# Minibinder variants against a Bacteroidota META domain

The target was a META domain-containing protein from Bacteroidota.

Target sequence: MKYITTIIVAFFLASCGAHMKNKQSINTSMNKKWELSAFGENKTSSNRPIYLDLSENGKVSGFVGCNRLMGTYVIESDNQIAFSQLGTTRMACGAKEMELEGQLLQLLSGTNSFTIENGKLNLSNGQSSAIFYEMSDNKIVNKYWKLTTLMGKEVEMADNQEREQYFILKSDHTITGFAGCNHFNGSYKLEEGNRIRFNENLAVTMKACLDGNNNESAFLKVFKMADNYTINGDVLKLNVGRRAPLAVFEAVYF

Starting binder sequence: MIQRFYFEVSGDPDDEEVDEAFDELEELFKEGRLTVDNSIYVFDRLEDQDRFFSKYPSLGFRIVPN

Modelled complex:
């Protein structure tokens, strides 16, 4: 009887000490900008990055879909977090942006737990979750890159093309875009010296395309060939080696 | 007197001005000169309130009735 009681007391003291060290380490890992990647298994998509900035003084700020956010957070244990004193701007946007914002704000208000691992933050309220990645500070990430020149020729939209060709690089290491007829997505890596590699085969939607969309295949091939980029202000070039650019893009701001 | 308000902007506001105004609120919040809860903002001091509303007259903040 006395034996078991002594073991229980020692166990609690060791747990308390480990808890305090984890809190300090978690605070250091938490104090970053976190870009929204997914709600559970459902990847999110937006033209402007949705993110939370968790600062060291227990303040949160960010952009939640249409509106900016400020508030407070508290880390209560090695897996428990709570948000409070939340405030946003009250602007109106399109249905997609407002839906994402509403979903994120509802999750934040009810958030009680988190995990953090390998640059990945998961916030949960026990019913749903949001997955964030450490936000990239690279100039080419989180920008809407409109195609302007392809293989040395100025781009003209085909008669039946629904929108401009573009891509966005996200902090979760994914690429998304529109190739002229189909949407595409995949992954990318950034390396030192303005080097970039895209995964070998981008996933492309299977829309039947009309004759006027011949540029789609050529555009998609750029991502197979490119191994570096150059950037000057709002102009981005994807290159292979030291040759003339494969494609030229201009940043668009929303 | 000290007002309770939403950051609720009507019309077609300039995005730069909206961002600048909210940056100022964030800075005051970080300094403990602004309180927020449920998107309701309150300045700690009348001087800060009067300066803020005078600086951004076009943004049309919504006063919370008491």
């Amino acid at each position: 009887m006395k034996y078991i009681t002594t073991i229980i007391v020692a166990f609690f003291l060791a747990s308390c000490g480990a808890h305090m060290k984890n809190k300090q380490s978690i605070n250091t890992s938490m104090n970053k900008k976190w870009e929204l990647s997914a709600f559970g298994e459902n990847k999110t998509s937006s033209n402007r990055p949705i993110y939370l900035d968790l600062s060291e003084n227990g303040k949160v700020s960010g952009f939640v879909g249409c509106n900016r956010l400020m508030g407070t957070y508290v880390i209560e244990s090695d897996n428990q977090i709570a948000f409070s004193q939340l405030g946003t701007t009250r602007m109106a946007c399109g249905a997609k942006e407002m839906e994402l914002e509403g979903q994120l704000l509802q999750l934040l208000s009810g958030t009680n737990s988190f995990t953090i691992e390998n640059g990945k933050l998961n916030l949960s309220n026990g019913q749903s979750s949001a997955i964030f990645y450490e936000m990239s500070d690279n100039k080419i990430v989180n920008k809407y890159w409109k195609l302007t020149t392809l293989m040395g020729k100025e781009v003209e939209m085909a008669d039946n093309q629904e929108r401009e060709q573009y891509f966005i690089l996200k902090s979760d290491h994914t690429i998304t875009g529109f190739a002229g007829c189909n949407h595409f997505n995949g992954s990318y890596k950034l390396e030192e010296g303005n080097r970039i590699r895209f995964n070998e085969n981008l996933a492309v939607t299977m829309k039947a395309c009309l004759d006027g969309n011949n540029n789609e295949s050529a555009f998609l091939k750029v991502f197979k060939m490119a191994d570096n980029y150059t950037i000057n202000g709002d102009v981005l070039k994807l290159n292979v080696g030291r040759r003339a650019p494969l494609a030229v893009f201009e940043a668009v701001y929303f | 007197m000290i007002q309770r308000f939403y950051f609720e902007v009507s019309g077609d506001p300039d995005d730069e001005e909206v961002d600048e105004a909210f940056d100022e609120l964030e800075e005051l919040f970080k300094e403990g000169r602004l309180t927020v809860d449920n998107s309701i903002y309150v300045f700690d001091r009348l001087e800060d309130q009067d300066r803020f509303f005078s600086k951004y007259p076009s943004l049309g903040f919504r006063i919370v009735p008491n």

Every structure and binding effect described here was computed rather than measured.

## The helix and loop facing target R68, M70 and L86

The first trial evaluated D23L in the binder's first helix. This variant was predicted to bind far more weakly than the starting sequence, which remained the working design. D23 had formed a salt bridge with target R68, whereas leucine found no steady partner. Binder D19 and E26 also lost polar contacts with that arginine, and binder E8 lost its salt bridge to target R90, suggesting that the aspartate helped seat a wider network.

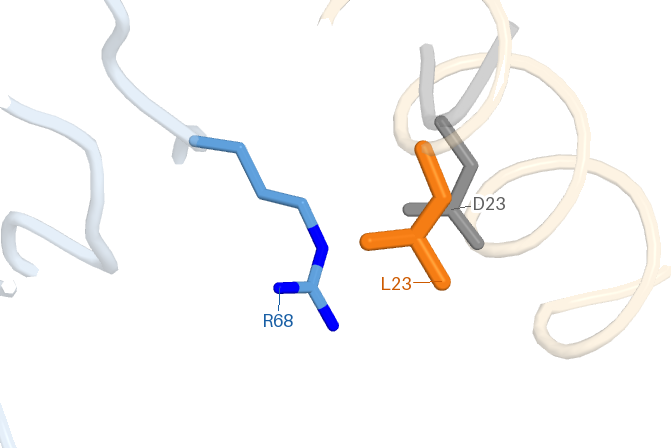
D23L beside target R68, with the old side chain in gray, the new one in orange and target residues in blue. Throughout, dashed lines are the polar contacts of just the one model drawn; the text follows the consensus of the predictions, so the two can differ.

Next came E26V with S39L. Relative to the working design, predicted affinity was sharply lowered. On the helix, E26 had paired with target R68 and rested against target M70. In the binder loop, S39 had hydrogen-bonded to target L86 and T88. The variant could not be placed reliably on the target, so neither substitution could be singled out.

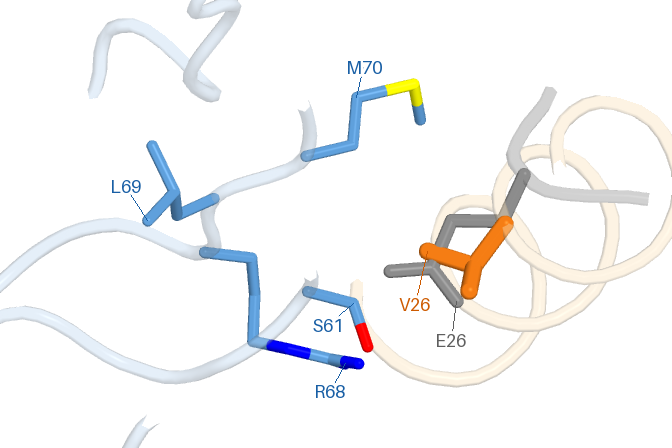
E26V with target S61, R68, L69 and M70.

Together, F29Y and S39E strongly disfavored binding in the prediction. F29 had covered target K59, M70, G71 and T72. Tyrosine added a hydroxyl to that ring, while glutamate put length and charge where serine had bonded to target T88. Either might have interfered, but the modelled complex was too uncertain to say.

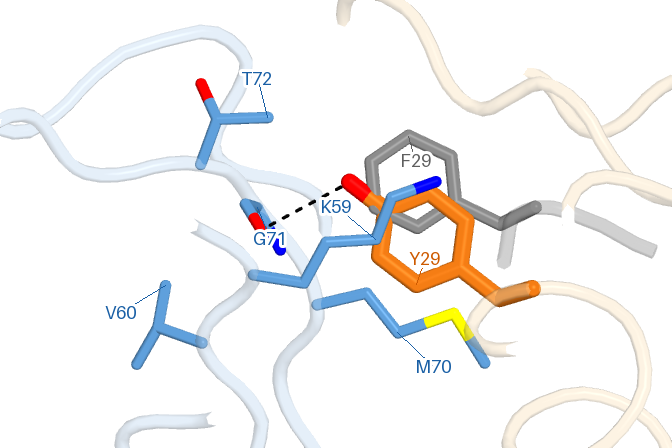
F29Y with target K59, V60, M70, G71 and T72.

Predicted binding under N38F was severely impaired. The backbone of N38 had hydrogen-bonded to that of target L86, a residue the phenylalanine only grazed. Neighboring binder S39 lost a hydrogen bond to target T88, and binder D19 lost one to target R68. Asparagine accommodates backbone conformations that phenylalanine adopts less readily, so the loop may have lost the shape needed for pairing.

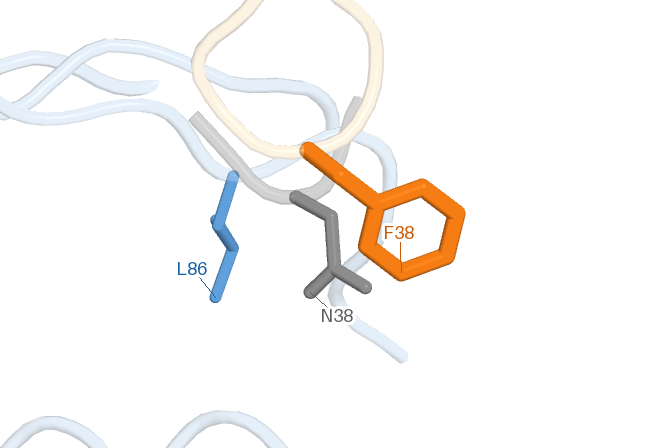
N38F beside target L86.

Back on the helix, D19Y appeared detrimental to computed binding. Tyrosine kept the backbone hydrogen bond to target R68 and lay against its side chain, but the aspartate's salt bridge was gone. An aromatic contact seemed an incomplete replacement for the negative charge.

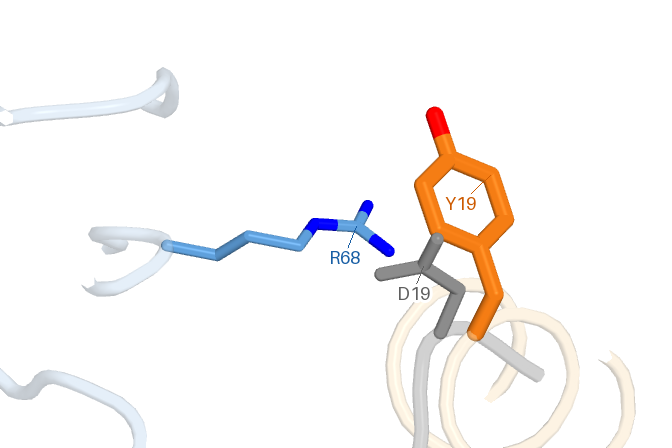
D19Y beside target R68.

## Aromatic side chains around target M70 and R90

The next trial evaluated F29G with Y41N. This binder was expected to bind much more weakly than the working design. It lacked both the helix ring that had covered target K59 and M70 through T72, and the second-strand ring that had met target M70 and G87. No dependable binding arrangement emerged. Lost nonpolar surface was a plausible cause, though each substitution's share remained unknown.

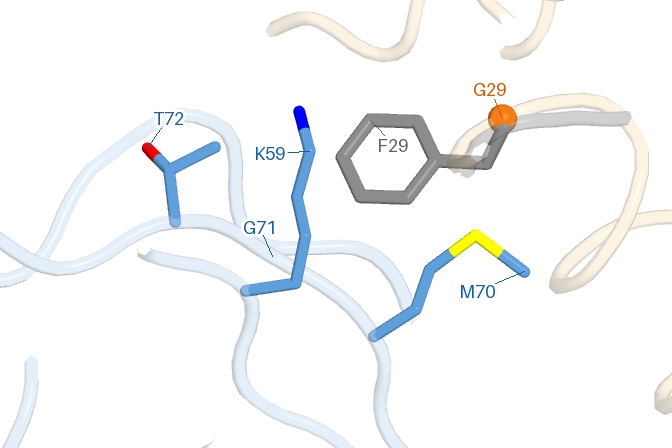
F29G, laid onto the earlier design's pose, with target K59, M70, G71 and T72.

With Y6F, in a loop near the binder's N terminus, predicted affinity was neither appreciably raised nor lowered. Both rings leaned on target R90, so the hydroxyl seemed dispensable. The working design kept its tyrosine.

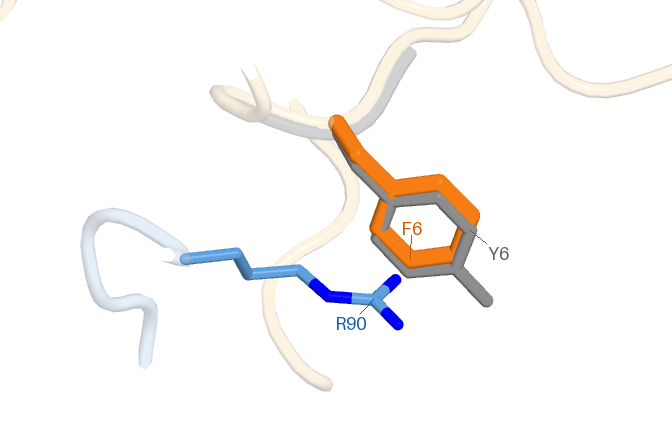
Y6F beside target R90.

Y41F, within the binder's second strand, favored binding in the prediction and entered the working design. Removing the hydroxyl cost a hydrogen bond to the backbone of target T88, and the ring left target G87 while staying on M70. Binder S39 also lost a bond to target T88. In exchange, binder L34 reached target M70, and binder K30 formed a salt bridge with target D53. Perhaps the hydroxyl had not repaid the cost of shedding water, or its removal let the binder settle differently.

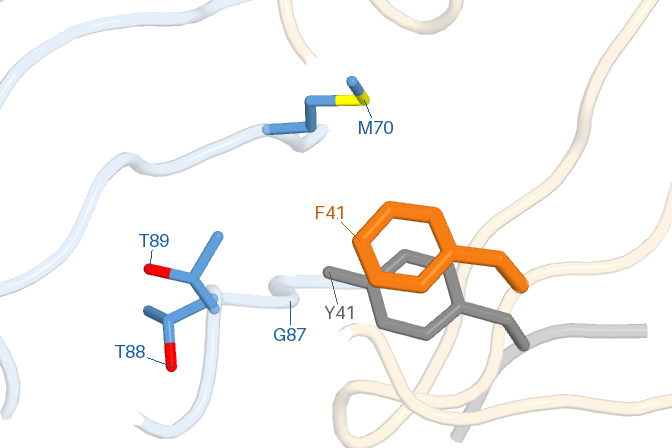
Y41F with target M70, G87, T88 and T89.

## Polar positions around the target's M70 patch

Modelled binding under E8K with E26T was greatly impaired. E8 had formed a salt bridge with target R90, and E26 another with target R68 while contacting S61 and M70. Both bridges disappeared, and the new side chains scarcely reached the target. Lysine may have been repelled by the arginine, and threonine offered little packing surface, but their effects could not be separated.

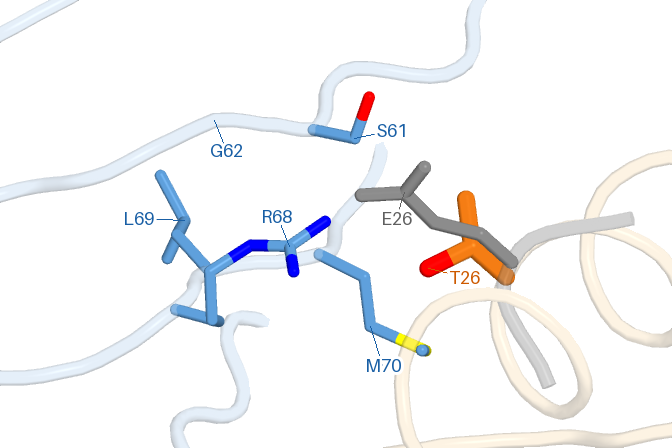
E26T with target S61, G62, R68, L69 and M70.

Then came K30L with L34K, for which predicted affinity fell far below that of the working design. Leucine at binder position 30 touched target K59, but gave up the salt bridge to target D53 and a backbone hydrogen bond to target N57. Lysine at position 34, on the binder's first strand, nearly lost contact with target M70, and binder D19 lost its bridge to target R68. Placing a charge beside the methionine may have been costly, although this trial did not isolate it.

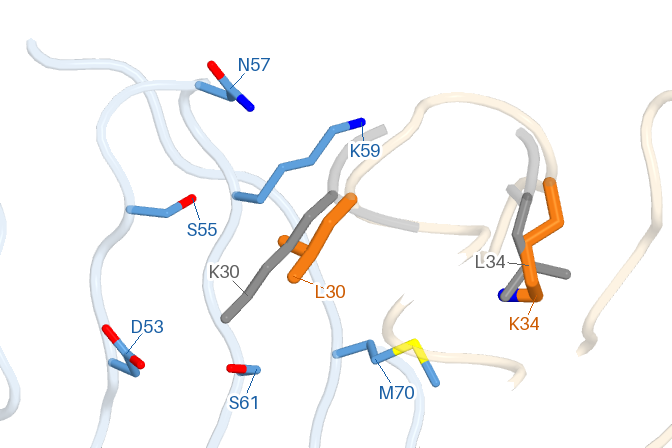
K30L and L34K with target D53, N57, K59 and M70.

S39N had an essentially neutral influence on predicted binding and was not retained. Asparagine preserved the binder loop's hydrogen bonds to the backbones of target L86 and T88 and added another to T88. A second compact polar side chain could apparently do the serine's job, with no evident benefit from the extra bond.

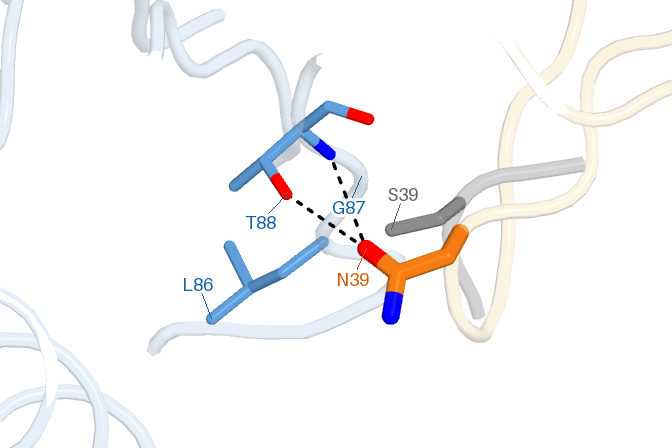
S39N with target L86, G87 and T88.

Predicted binding under E26I was improved, and the substitution joined Y41F in the working design. Isoleucine stayed against target S61 and M70 without the glutamate's salt bridge to target R68. Binder S39 regained its bond to target T88 and binder F41 reached target G87, while binder K30 lost its bridge to target D53. The position seemed to value nonpolar packing above charge. The smaller valine and threonine had each been tried only alongside another substitution, so whether size mattered remained open.

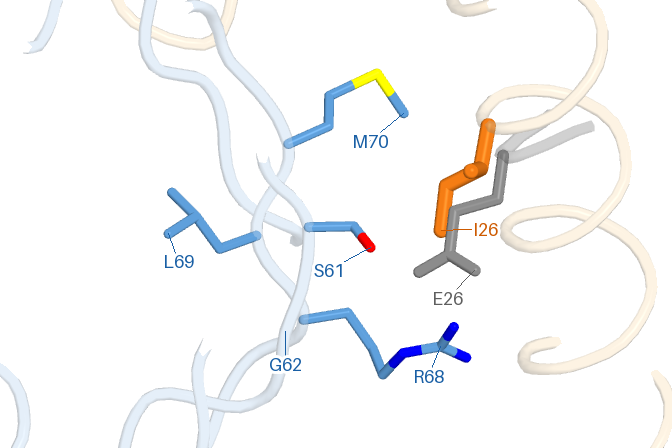
E26I with target S61, G62, R68, L69 and M70.

## Along the target's Q85 to M91 loop

F7V appeared inconsequential for computed binding and was not carried forward. Like phenylalanine, valine rested on target T89 and kept the main-chain hydrogen bond to target R90, suggesting that the ring was unnecessary. Other contacts shifted without net benefit. Among them, binder V9 and F22 reached target M91, while F22 withdrew from target L69 and M70.

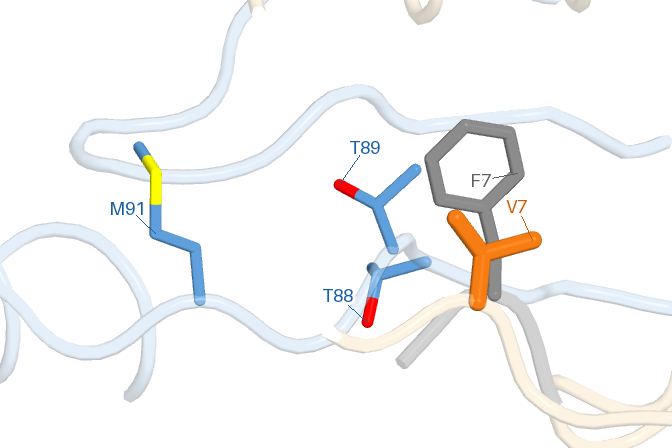
F7V with target T88, T89 and M91.

Another trial evaluated F22W, in the middle of the helix. This binder was predicted to bind about as strongly as the working design, which kept F22. Tryptophan covered the same target residues, R68, L69, M70 and T89, and extended to T88. Binder V18 gained contact with target R68, but binder D23 lost its salt bridge there, possibly offsetting the extra packing.

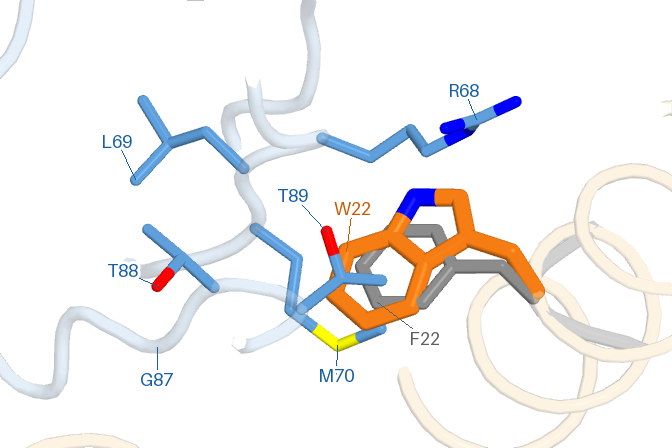
F22W with target R68 through M70 and G87 through T89.

With D37H and S39T together, predicted affinity was greatly lowered. Binder position 37 hardly met the target before or after. At binder position 39, threonine lost the serine's hydrogen bonds to target L86 and T88 and lay against target R90 instead, while binder N38 now paired with the backbone of target T88. The binder loop seemed to have slipped along the target. Threonine's branched side chain may have prompted this, though the histidine could not be excluded.

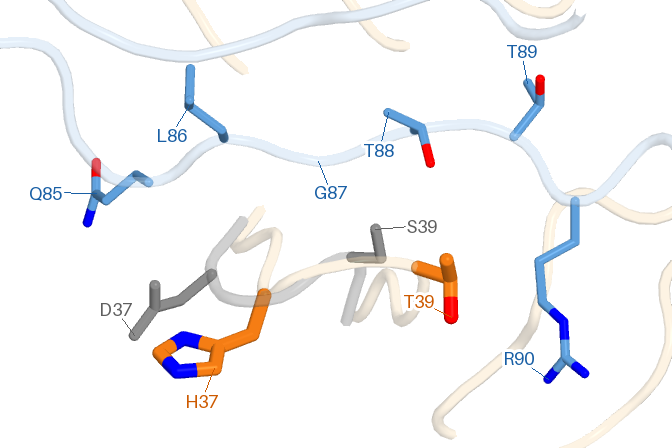
S39T and D37H with target Q85 through R90.

## The helix ends near target K59 and M91

F29Q had a roughly neutral influence on modelled binding and was not kept. Glutamine still lay against target K59 and M70, though no longer G71, and binder V9 gained contacts with target R90 and M91. A side chain long enough to reach the patch seemed sufficient, although the gains elsewhere may have masked a cost.

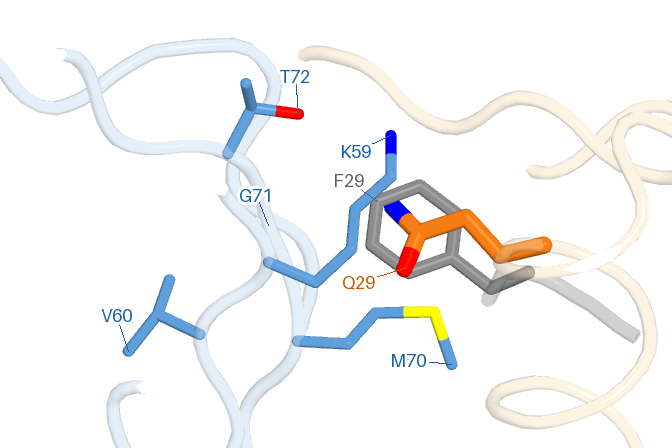
F29Q with target K59, V60, M70, G71 and T72.

Predicted binding under D15L with K30D was improved, and both entered the working design. D15 had made no lasting contact, whereas leucine settled against target M91. At the other end of the helix, K30 had leaned on target K59, which aspartate only brushed. Binder V9 also gained a main-chain hydrogen bond to target R90. The new hydrophobic contact could have helped, as could removing a positive charge beside a lysine, but neither substitution was tested alone.

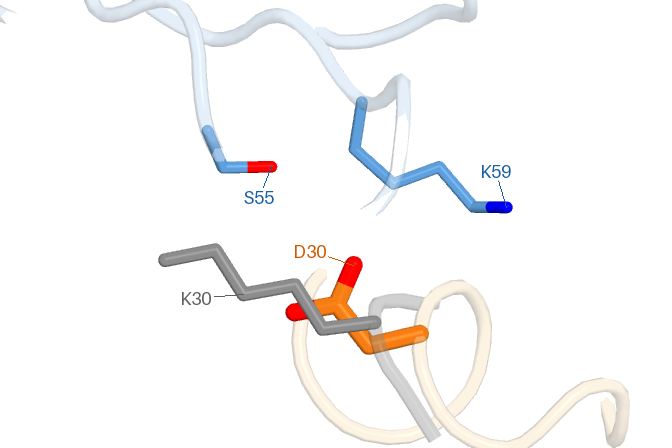
K30D with target S55 and K59.

## The whole interface

The best design carried D15L, E26I, K30D and Y41F. It was predicted to bind far better than the start, with a confidently modelled interface.

Final binder sequence: MIQRFYFEVSGDPDLEEVDEAFDELIELFDEGRLTVDNSIFVFDRLEDQDRFFSKYPSLGFRIVPN

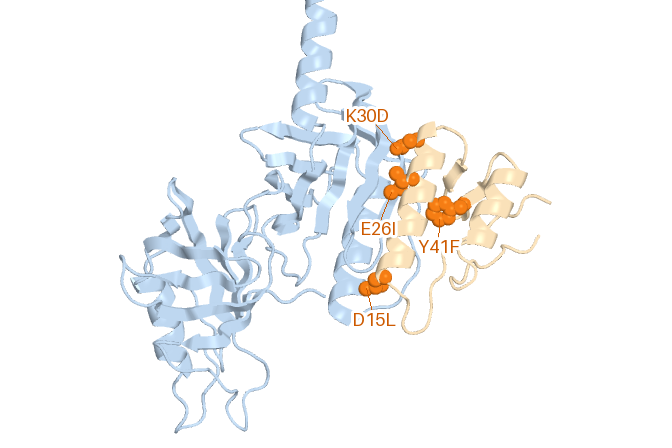
The final complex, with the target in pale blue, the binder in pale orange and side chains that differ from the start as orange spheres.

The predictions favored a largely nonpolar cover over target M70, supplied by binder F22, I26, F29, V36 and F41. Isoleucine at 26 and phenylalanine at 41 each helped despite giving up a polar bond, while tryptophan at 22 and glutamine at 29 were tolerated. Binder V9, L15 and V18 formed a second hydrophobic patch on target M91, although L15 was assessed only together with D30. Facing target R68, the predictions preferred aspartates at binder positions 19 and 23 to the uncharged replacements tried.

Along the target's L86 to R90 stretch, they favored backbone pairing through binder F7, V9, N38 and S39. Position 7 accepted a smaller hydrophobic residue, position 38 did better with asparagine than with phenylalanine, and position 39 suited serine or asparagine. The paired substitutions gave less specific warnings, but the predictions argued against leucine, glutamate or threonine at binder position 39, lysine at 8 or 34, and removing the rings at 29 and 41 together.